Researcher: The target is a polymer-forming cytoskeletal protein from Hydrogenophaga, with this sequence: MPNSKTPGTTEMIKSDITSRYQSGHCLVPLGSTMNGEVLTEEPIVLILDGVFDGTISMLSGGTVIISATATVTAKSIEADDILIEGAVSGEVHARKSLVLADSSKFRGQAQYGQTVSVEPKARINGALVDTSWSN

The binder is a nanobody, starting from: QVQLQESGGGLVQPGGSLRLSCTASESVDMVYREGWYRQISGKERELVARIYVRRGTIDYSDSVKGRFTITRDNTKNTVYLQMNSLKRGDTAVYYCNAILVVNDRLHNIWGQGTQVTVSS

In silico complex, binder last:
């Protein structure tokens, strides 16, 4: 099945489809540094490739991907789904699914509401908290 | 419900070649990472080759460098593993893995595995 949602409107050149997927949601590109607060009210996918220090609040769903090249100081990062492949220090809250990949280095507290997946080489110095079980 | 469908395993003599393929069962919004892992009998599952699709970075384990090539057909949402110069030590179950997004939800998905047997 193609990645098209509407046959006529998604008959863009196929190379363009690939380009849009690969670059469309990067908040902090590789080689960039960002400090601040990000608030989103619609579900989107945010990707961090560079250095981020601050807060991400995704109010109504959404996914945050912290790639292997990223270094993140998370005052607070909250979304439905969070993938950590890079270095993260601080507080993250995946309301649904949290993935800590082999390359991840996590220090702090990570909350998850439904599932957590920790790949064998992930390095964790802190706490994983199942929010569905705590009051 | 997104699933990965693998094919291309089988029996081959040492020095031979096989090509594995892995296709997602439905349209995806984004593919973040795809790869091949293998489990040699009695051992833990290990990385063979992996593509970070957005960056274009490819990782190979040392044991397969120069012999195996991972490629991707973006138009078919299919990832391939070309395995050349196969050795008896490559005998394993090979699993496709993908980290991808469907309907703004993140999925980390594994295929069922396909057997590769290298035997004289």
């Amino acid at each position: 099945m193609p990645n098209s949602k509407t046959p006529g409107t998604t008959e863009m050149i196929k190379s363009d489809i690939t380009s849009r997927y690969q670059s469309g949601h990067c908040l902090v590109p590789l080689g960039s540094t960002m400090n601040g607060e990000v608030l989103t009210e619609e579900p989107i996918v945010l990707i961090l490739d560079g250095v981020f220090d601050g807060t991400i609040s995704m109010l109504s769903g959404g996914t945050v991907i912290i790639s292997a090249t990223a270094t993140v100081t998370a005052k607070s990062i909250e979304a439905d789904d969070i993938l950590i492949e890079g270095a993260v220090s601080g507080e993250v809250h995946a309301r649904k699914s949290l993935v800590l990949a082999d390359s991840s280095k996590f220090r702090g507290q990570a909350q998850y509401g439904q599932t957590v997946s920790v790949e064998p080489k992930a390095r964790i110095n802190g706490a994983l908290v199942d929010t569905s079980w705590s009051n | 419900q997104v699933q990965l469908q693998e094919s291309g395993g089988g029996l081959v003599q040492p020095g031979g070649s096989l090509r594995l393929s892995c296709t997602a069962s439905e349209s995806v919004d984004m593919v973040y990472r795809e790869g091949w892992y293998r489990q040699i009998s009695g051992k833990e599952r290990e990385l063979v080759a992996r593509i970070y699709v957005r960056r274009g970075t490819i990782d190979y384990s040392d044991s397969v460098k120069g012999r195996f090539t991972i490629t991707r057909d973006n138009t078919k949402n299919t990832v391939y593993l070309q395995m050349n110069s196969l050795k008896r030590g490559d005998t394993a179950v090979y699993y496709c893995n993908a980290i991808l997004v469907v309907n703004d939800r993140l999925h980390n998905i594994w295929g069922q595995g396909t057997q590769v047997t290298v035997s004289s």

Where does it sit?

Modeller: On a set of strands and their adjoining loops. The target offers hydrophobic Val45, Ile47, Ile65 and Leu83, along with acidic Asp49, Asp81, Glu85, Asp102 and Glu119. Numbering is sequential along each chain, with no antibody scheme. All structures and binding effects here are computed, not measured.

Researcher: What happens on mutating the binder's arginine 33 to aspartate?

Modeller: Arg33, in CDR1, forms salt bridges with target Glu85 and Glu119. The mutation is predicted to diminish binding greatly. No reliable pose emerges, plausibly because a negative charge now faces two others.

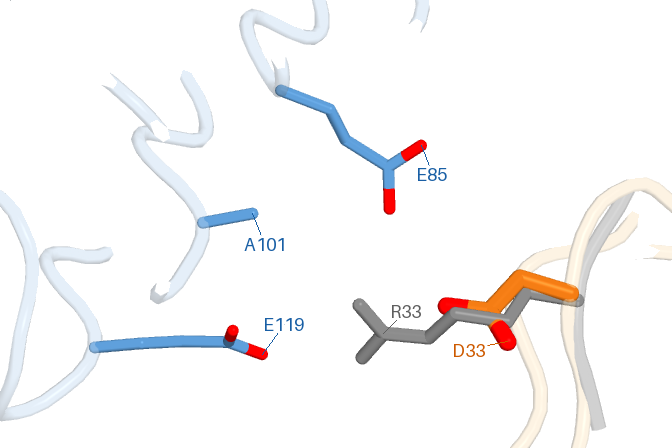
Arginine 33 to aspartate, overlaid on the earlier pose, with the old side chain gray, the new one orange, and target Glu85, Ala101 and Glu119 blue. Throughout, dashed lines are the polar contacts of just the one model drawn; the text goes by what most predictions agree on, which may be fewer bonds.

Researcher: And arginine 55 to tyrosine?

Modeller: This CDR2 arginine only grazes target Ser67. Predicted binding is about the same, so the starting sequence remains the working design. The tyrosine rests against target Asp49 and hydrogen bonds to it, and binder Arg50 gains a salt bridge with target Asp102, without evident net benefit.

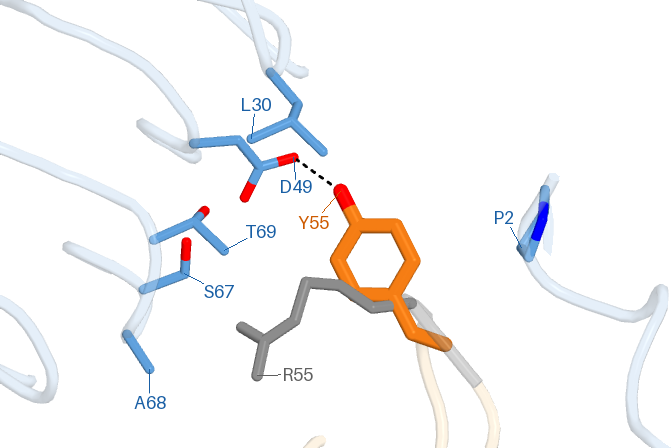
Arginine 55 to tyrosine, with target Asp49, Ser67 and Ala68.

Researcher: What about serine 27 to proline?

Modeller: Ser27, in CDR1, has no lasting contact with the target. The calculation is indifferent, and serine stays. Proline makes no steady contact either. Elsewhere, binder Tyr52 gains packing against target Glu85, while binder Met30 leaves target Ile47 and binder Asp104 loses its backbone hydrogen bond to target Thr63. These changes may offset one another.

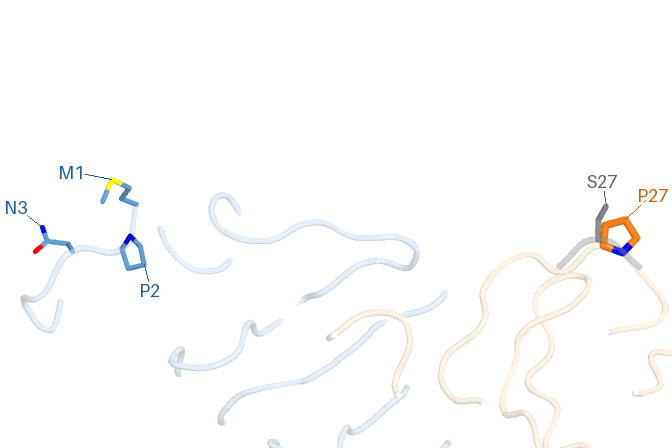
Serine 27 to proline, with target Met1, Pro2 and Asn3.

Researcher: In CDR3, how does isoleucine 99 to threonine fare?

Modeller: Ile99 lies against target Leu83. The calculation strongly disfavors this design. The smaller, polar threonine hardly reaches that leucine, and the lost hydrophobic contact apparently outweighs the packing and hydrogen bond that binder Tyr52 gains with target Glu85.

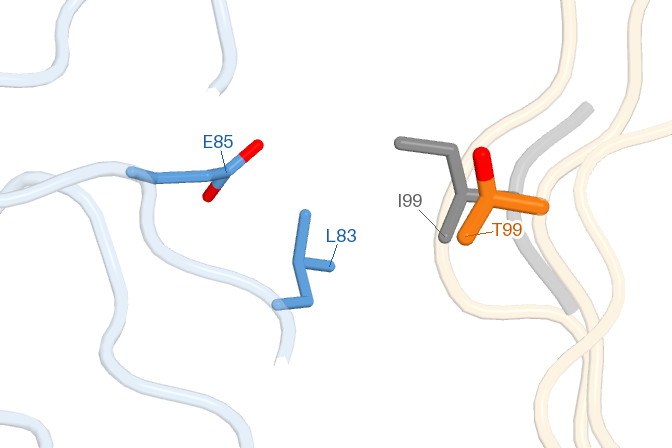
Isoleucine 99 to threonine, with target Leu83 and Glu85.

Researcher: And valine 101 to leucine?

Modeller: Val101, also in CDR3, contacts target Val45. Leucine is predicted to boost binding and joins the working design. It keeps that contact as the pose shifts. Binder Met30 now meets target Ile65, binder Arg50 pairs with target Asp102, and binder Tyr52 hydrogen bonds to target Glu85, though binder Leu106 loses its packing against target Thr63. The longer side chain may seat the whole interface better.

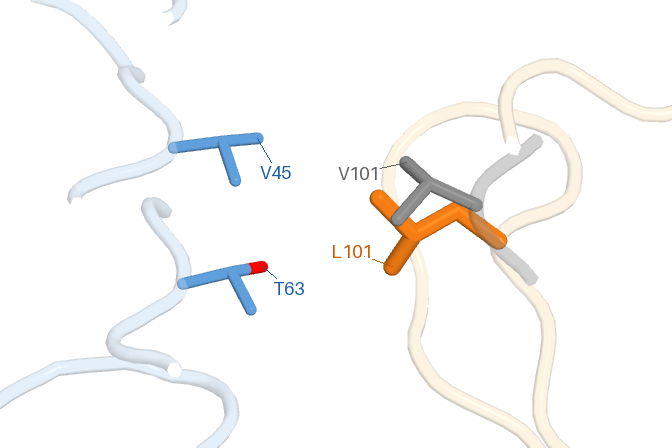
Valine 101 to leucine, with target Val45 and Thr63.

Researcher: With Leu101 in place, what does arginine 55 to tyrosine do?

Modeller: Here Arg55 brushes target Ser67, Ala68 and Glu85. Computed binding hardly changes, and the mutation is not kept. Tyrosine again packs against target Asp49 with a hydrogen bond. That gain is perhaps cancelled as binder Arg50 loses its salt bridge to target Asp102 and binder Leu101 its packing with target Val45.

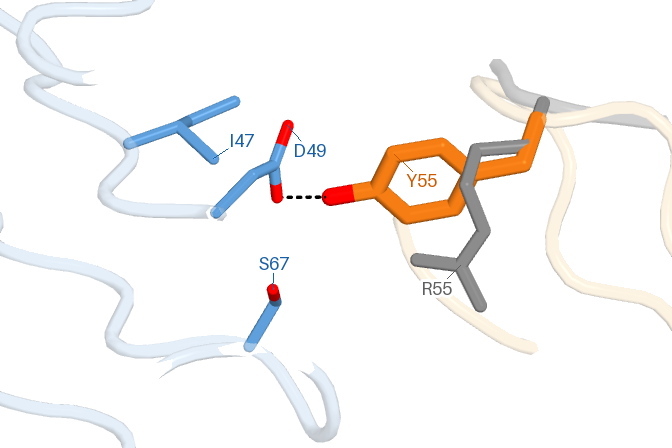
Arginine 55 to tyrosine, the earlier binder overlaid on the new pose, with target Ile47, Asp49 and Ser67.

Researcher: What about leucine 101 to alanine?

Modeller: In the working design, Leu101 leans on target Val45. Alanine is predicted to diminish binding sharply. Its methyl group scarcely reaches the valine, suggesting that hydrophobic bulk matters here. The binder also loses hydrogen bonds to target Glu85 and Glu119 and packing with target Val99, while picking up contacts with target Ser23, Pro43 and Thr63.

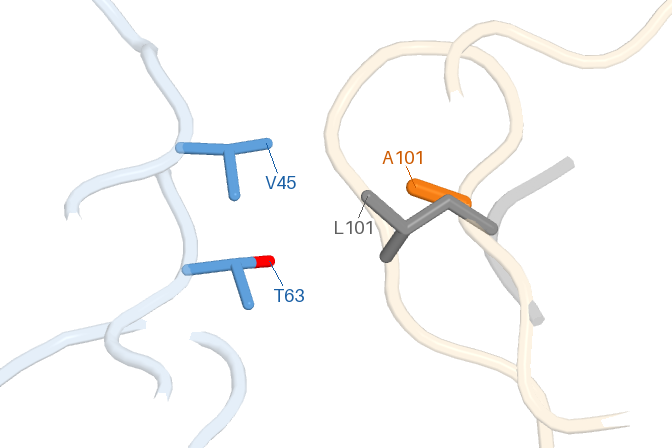
Leucine 101 to alanine, with target Val45 and Thr63.

Researcher: And leucine 101 to glycine?

Modeller: This replaces the same side chain beside target Val45. The design is heavily disfavored by the calculation and cannot be placed with confidence. Glycine offers no side chain and may loosen the loop. Together, the variants suggest that this position needs hydrophobic reach.

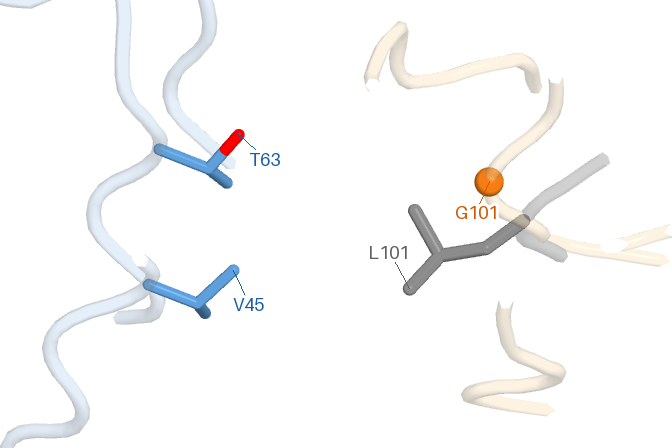
Leucine 101 to glycine, with target Val45 and Thr63.

Researcher: How does aspartate 104 to proline fare?

Modeller: Asp104, in CDR3, now only skims target Thr63 and Asp81. The calculation favors proline, which is carried forward. It sits against target Pro43 and makes a backbone hydrogen bond to target Thr63, which binder Leu101 now contacts too. Added packing and a stiffer loop probably help, although the binder gives up hydrogen bonds to target Glu85 and Ser97, and its Met30 leaves target Ile65.

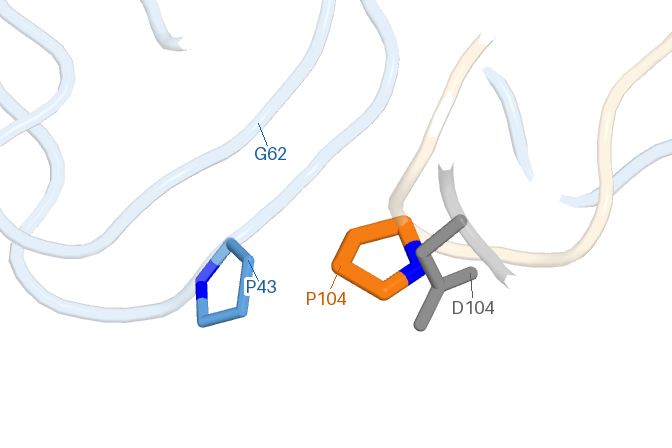
Aspartate 104 to proline, with target Pro43 and Gly62.

Researcher: What does arginine 55 to tyrosine do in this working design?

Modeller: Arg55 now forms a salt bridge with target Glu85. The mutation is predicted to diminish binding. Tyrosine makes only glancing contact with target Asp49 and Ser67. The swap was probably neutral earlier because the arginine had little to lose and the tyrosine found a hydrogen bond.

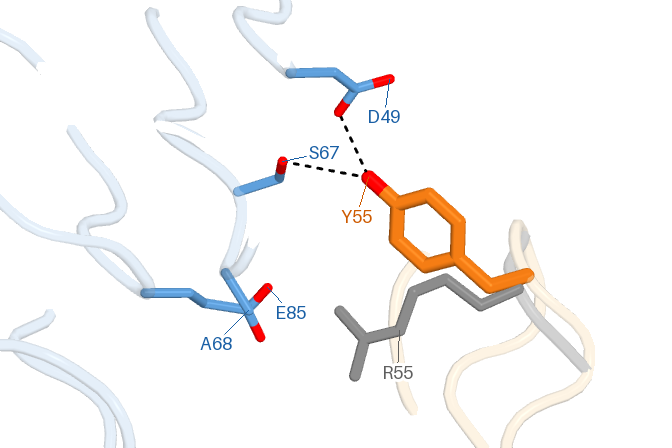
Arginine 55 to tyrosine, with target Asp49, Ser67 and Glu85.

Researcher: And arginine 33 to valine?

Modeller: At this stage Arg33 pairs with target Glu119. Valine is strongly disfavored by the calculation, which finds no dependable pose. Since valine is uncharged, losing the arginine appears costly even without added repulsion.

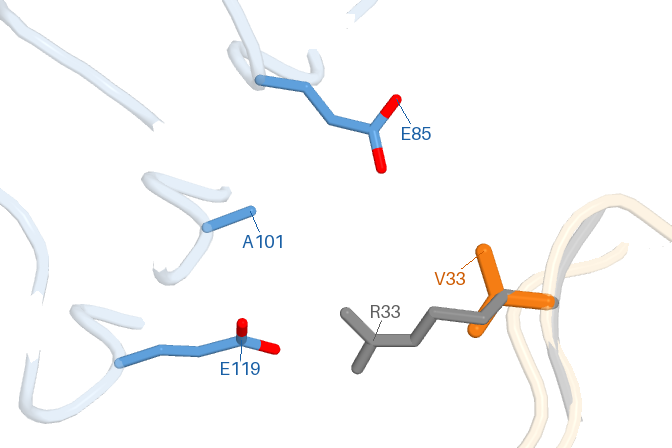
Arginine 33 to valine, overlaid on the earlier pose, with target Glu85, Ala101 and Glu119.

Researcher: Next door, what about glutamate 34 to methionine?

Modeller: Glu34, in CDR1, makes no consistent contact with the target. Methionine is predicted to boost binding and enters the working design. It has no steady partner either, so contacts do not explain the gain. Removing a negative charge from a binder facing an acidic site is one possibility.

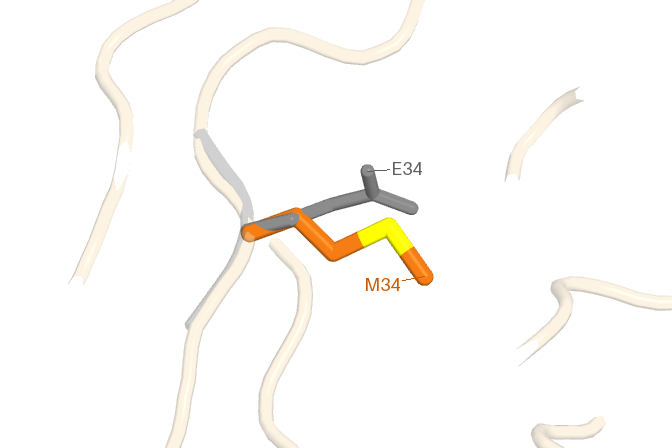
Glutamate 34 to methionine, with no target residue near enough to draw.

Researcher: What happens with leucine 106 to proline?

Modeller: Leu106, in CDR3, packs against target Thr63, Asp81 and Leu83, with backbone hydrogen bonds to the first two. The calculation disfavors proline by a wide margin and leaves the pose uncertain. Proline lacks both a backbone amide hydrogen and leucine's reach, so it could disrupt bonding and packing alike.

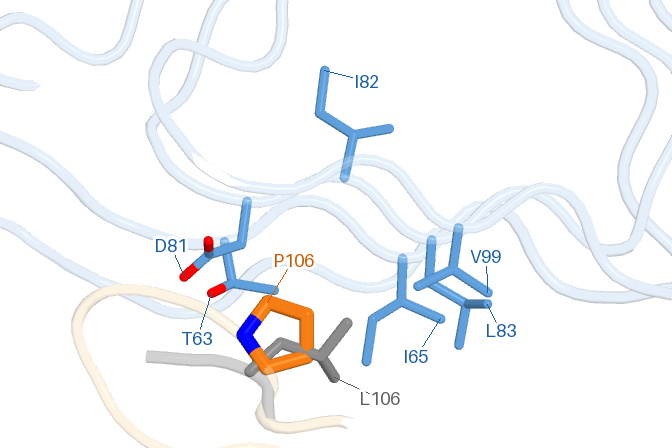
Leucine 106 to proline, overlaid on the earlier pose, with target Thr63, Asp81 and Leu83.

Researcher: And arginine 50 to tyrosine?

Modeller: From CDR2, Arg50 forms salt bridges with target Asp102 and Glu119. Tyrosine is predicted to diminish binding substantially. It only just reaches Glu119, and a neutral ring presumably cannot replace the attraction to those acids.

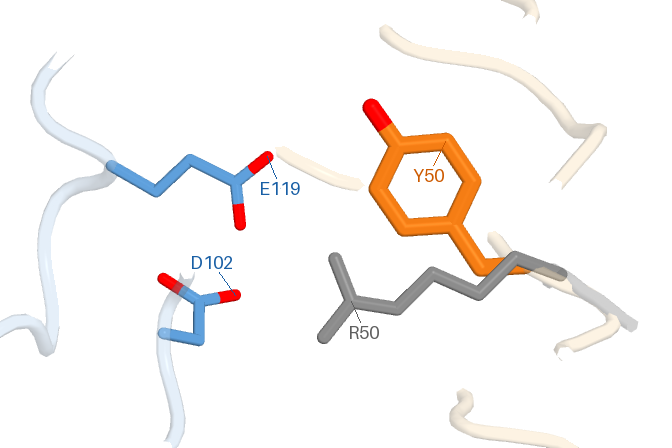
Arginine 50 to tyrosine, with target Asp102 and Glu119.

Researcher: How about arginine 33 to methionine?

Modeller: Arg33 still pairs with target Glu119. This design is heavily disfavored by the calculation, with no trustworthy pose. Methionine is long and flexible yet fares like aspartate and valine, pointing to the positive charge as the likely requirement.

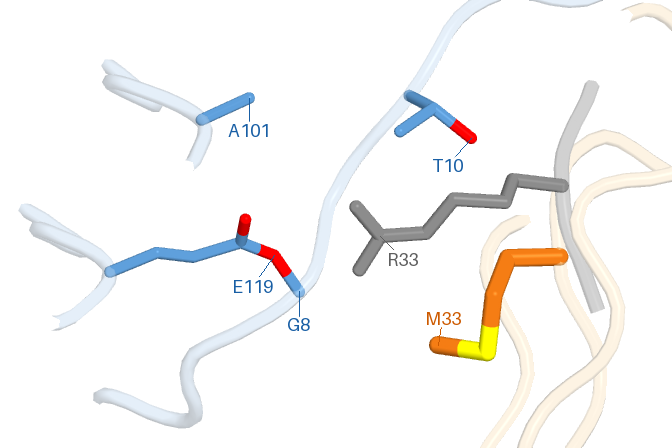
Arginine 33 to methionine, with target Ala101 and Glu119.

Researcher: And tyrosine 32 to arginine?

Modeller: Tyr32, in CDR1, lies across target Ile65, Leu83 and Glu85 and hydrogen bonds to that glutamate. Arginine is predicted to diminish binding severely, and no convincing pose results. Despite the nearby acid, this spot probably needs the ring to cover its hydrophobic residues.

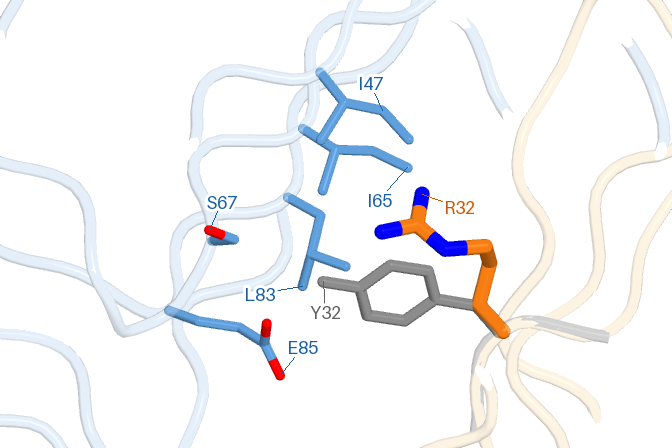
Tyrosine 32 to arginine, overlaid on the earlier pose, with target Ile65, Leu83 and Glu85.

Researcher: Which design comes out best?

Modeller: The one combining valine 101 to leucine, aspartate 104 to proline and glutamate 34 to methionine. The calculation strongly favors it over the start and models its interface with confidence. Its sequence is: QVQLQESGGGLVQPGGSLRLSCTASESVDMVYRMGWYRQISGKERELVARIYVRRGTIDYSDSVKGRFTITRDNTKNTVYLQMNSLKRGDTAVYYCNAILLVNPRLHNIWGQGTQVTVSS

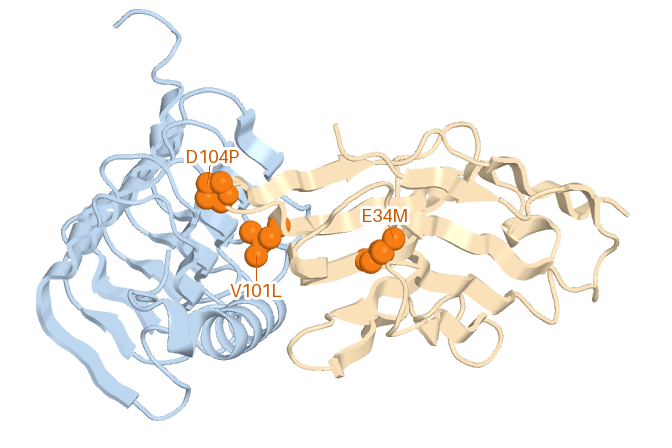
The final complex, with the target pale blue, the binder pale orange and the mutated side chains as orange spheres.

Researcher: So what does this target want from a binder?

Modeller: The predictions favor hydrophobic cover for its strands: binder Tyr32, Ile99 and Leu106 around target Leu83, and binder Leu101 against target Val45, Thr63 and Ile65. They also favor arginines facing its acidic loops, with binder Arg33 at target Glu119, Arg50 at target Asp102 and Glu119, and Arg55 at target Glu85. Binder Arg54 and Arg105 pair with target Asp49 and Asp81, though no mutation tests them.

Within the binder, proline is favored at 104 and methionine over glutamate at 34. The predictions argue against shrinking the side chains at 99 or 101, removing the positive charge at 33 or 50, trading a salt-bridged Arg55 for tyrosine, replacing Tyr32 with arginine, or putting proline at 106, where the backbone itself hydrogen bonds to the target.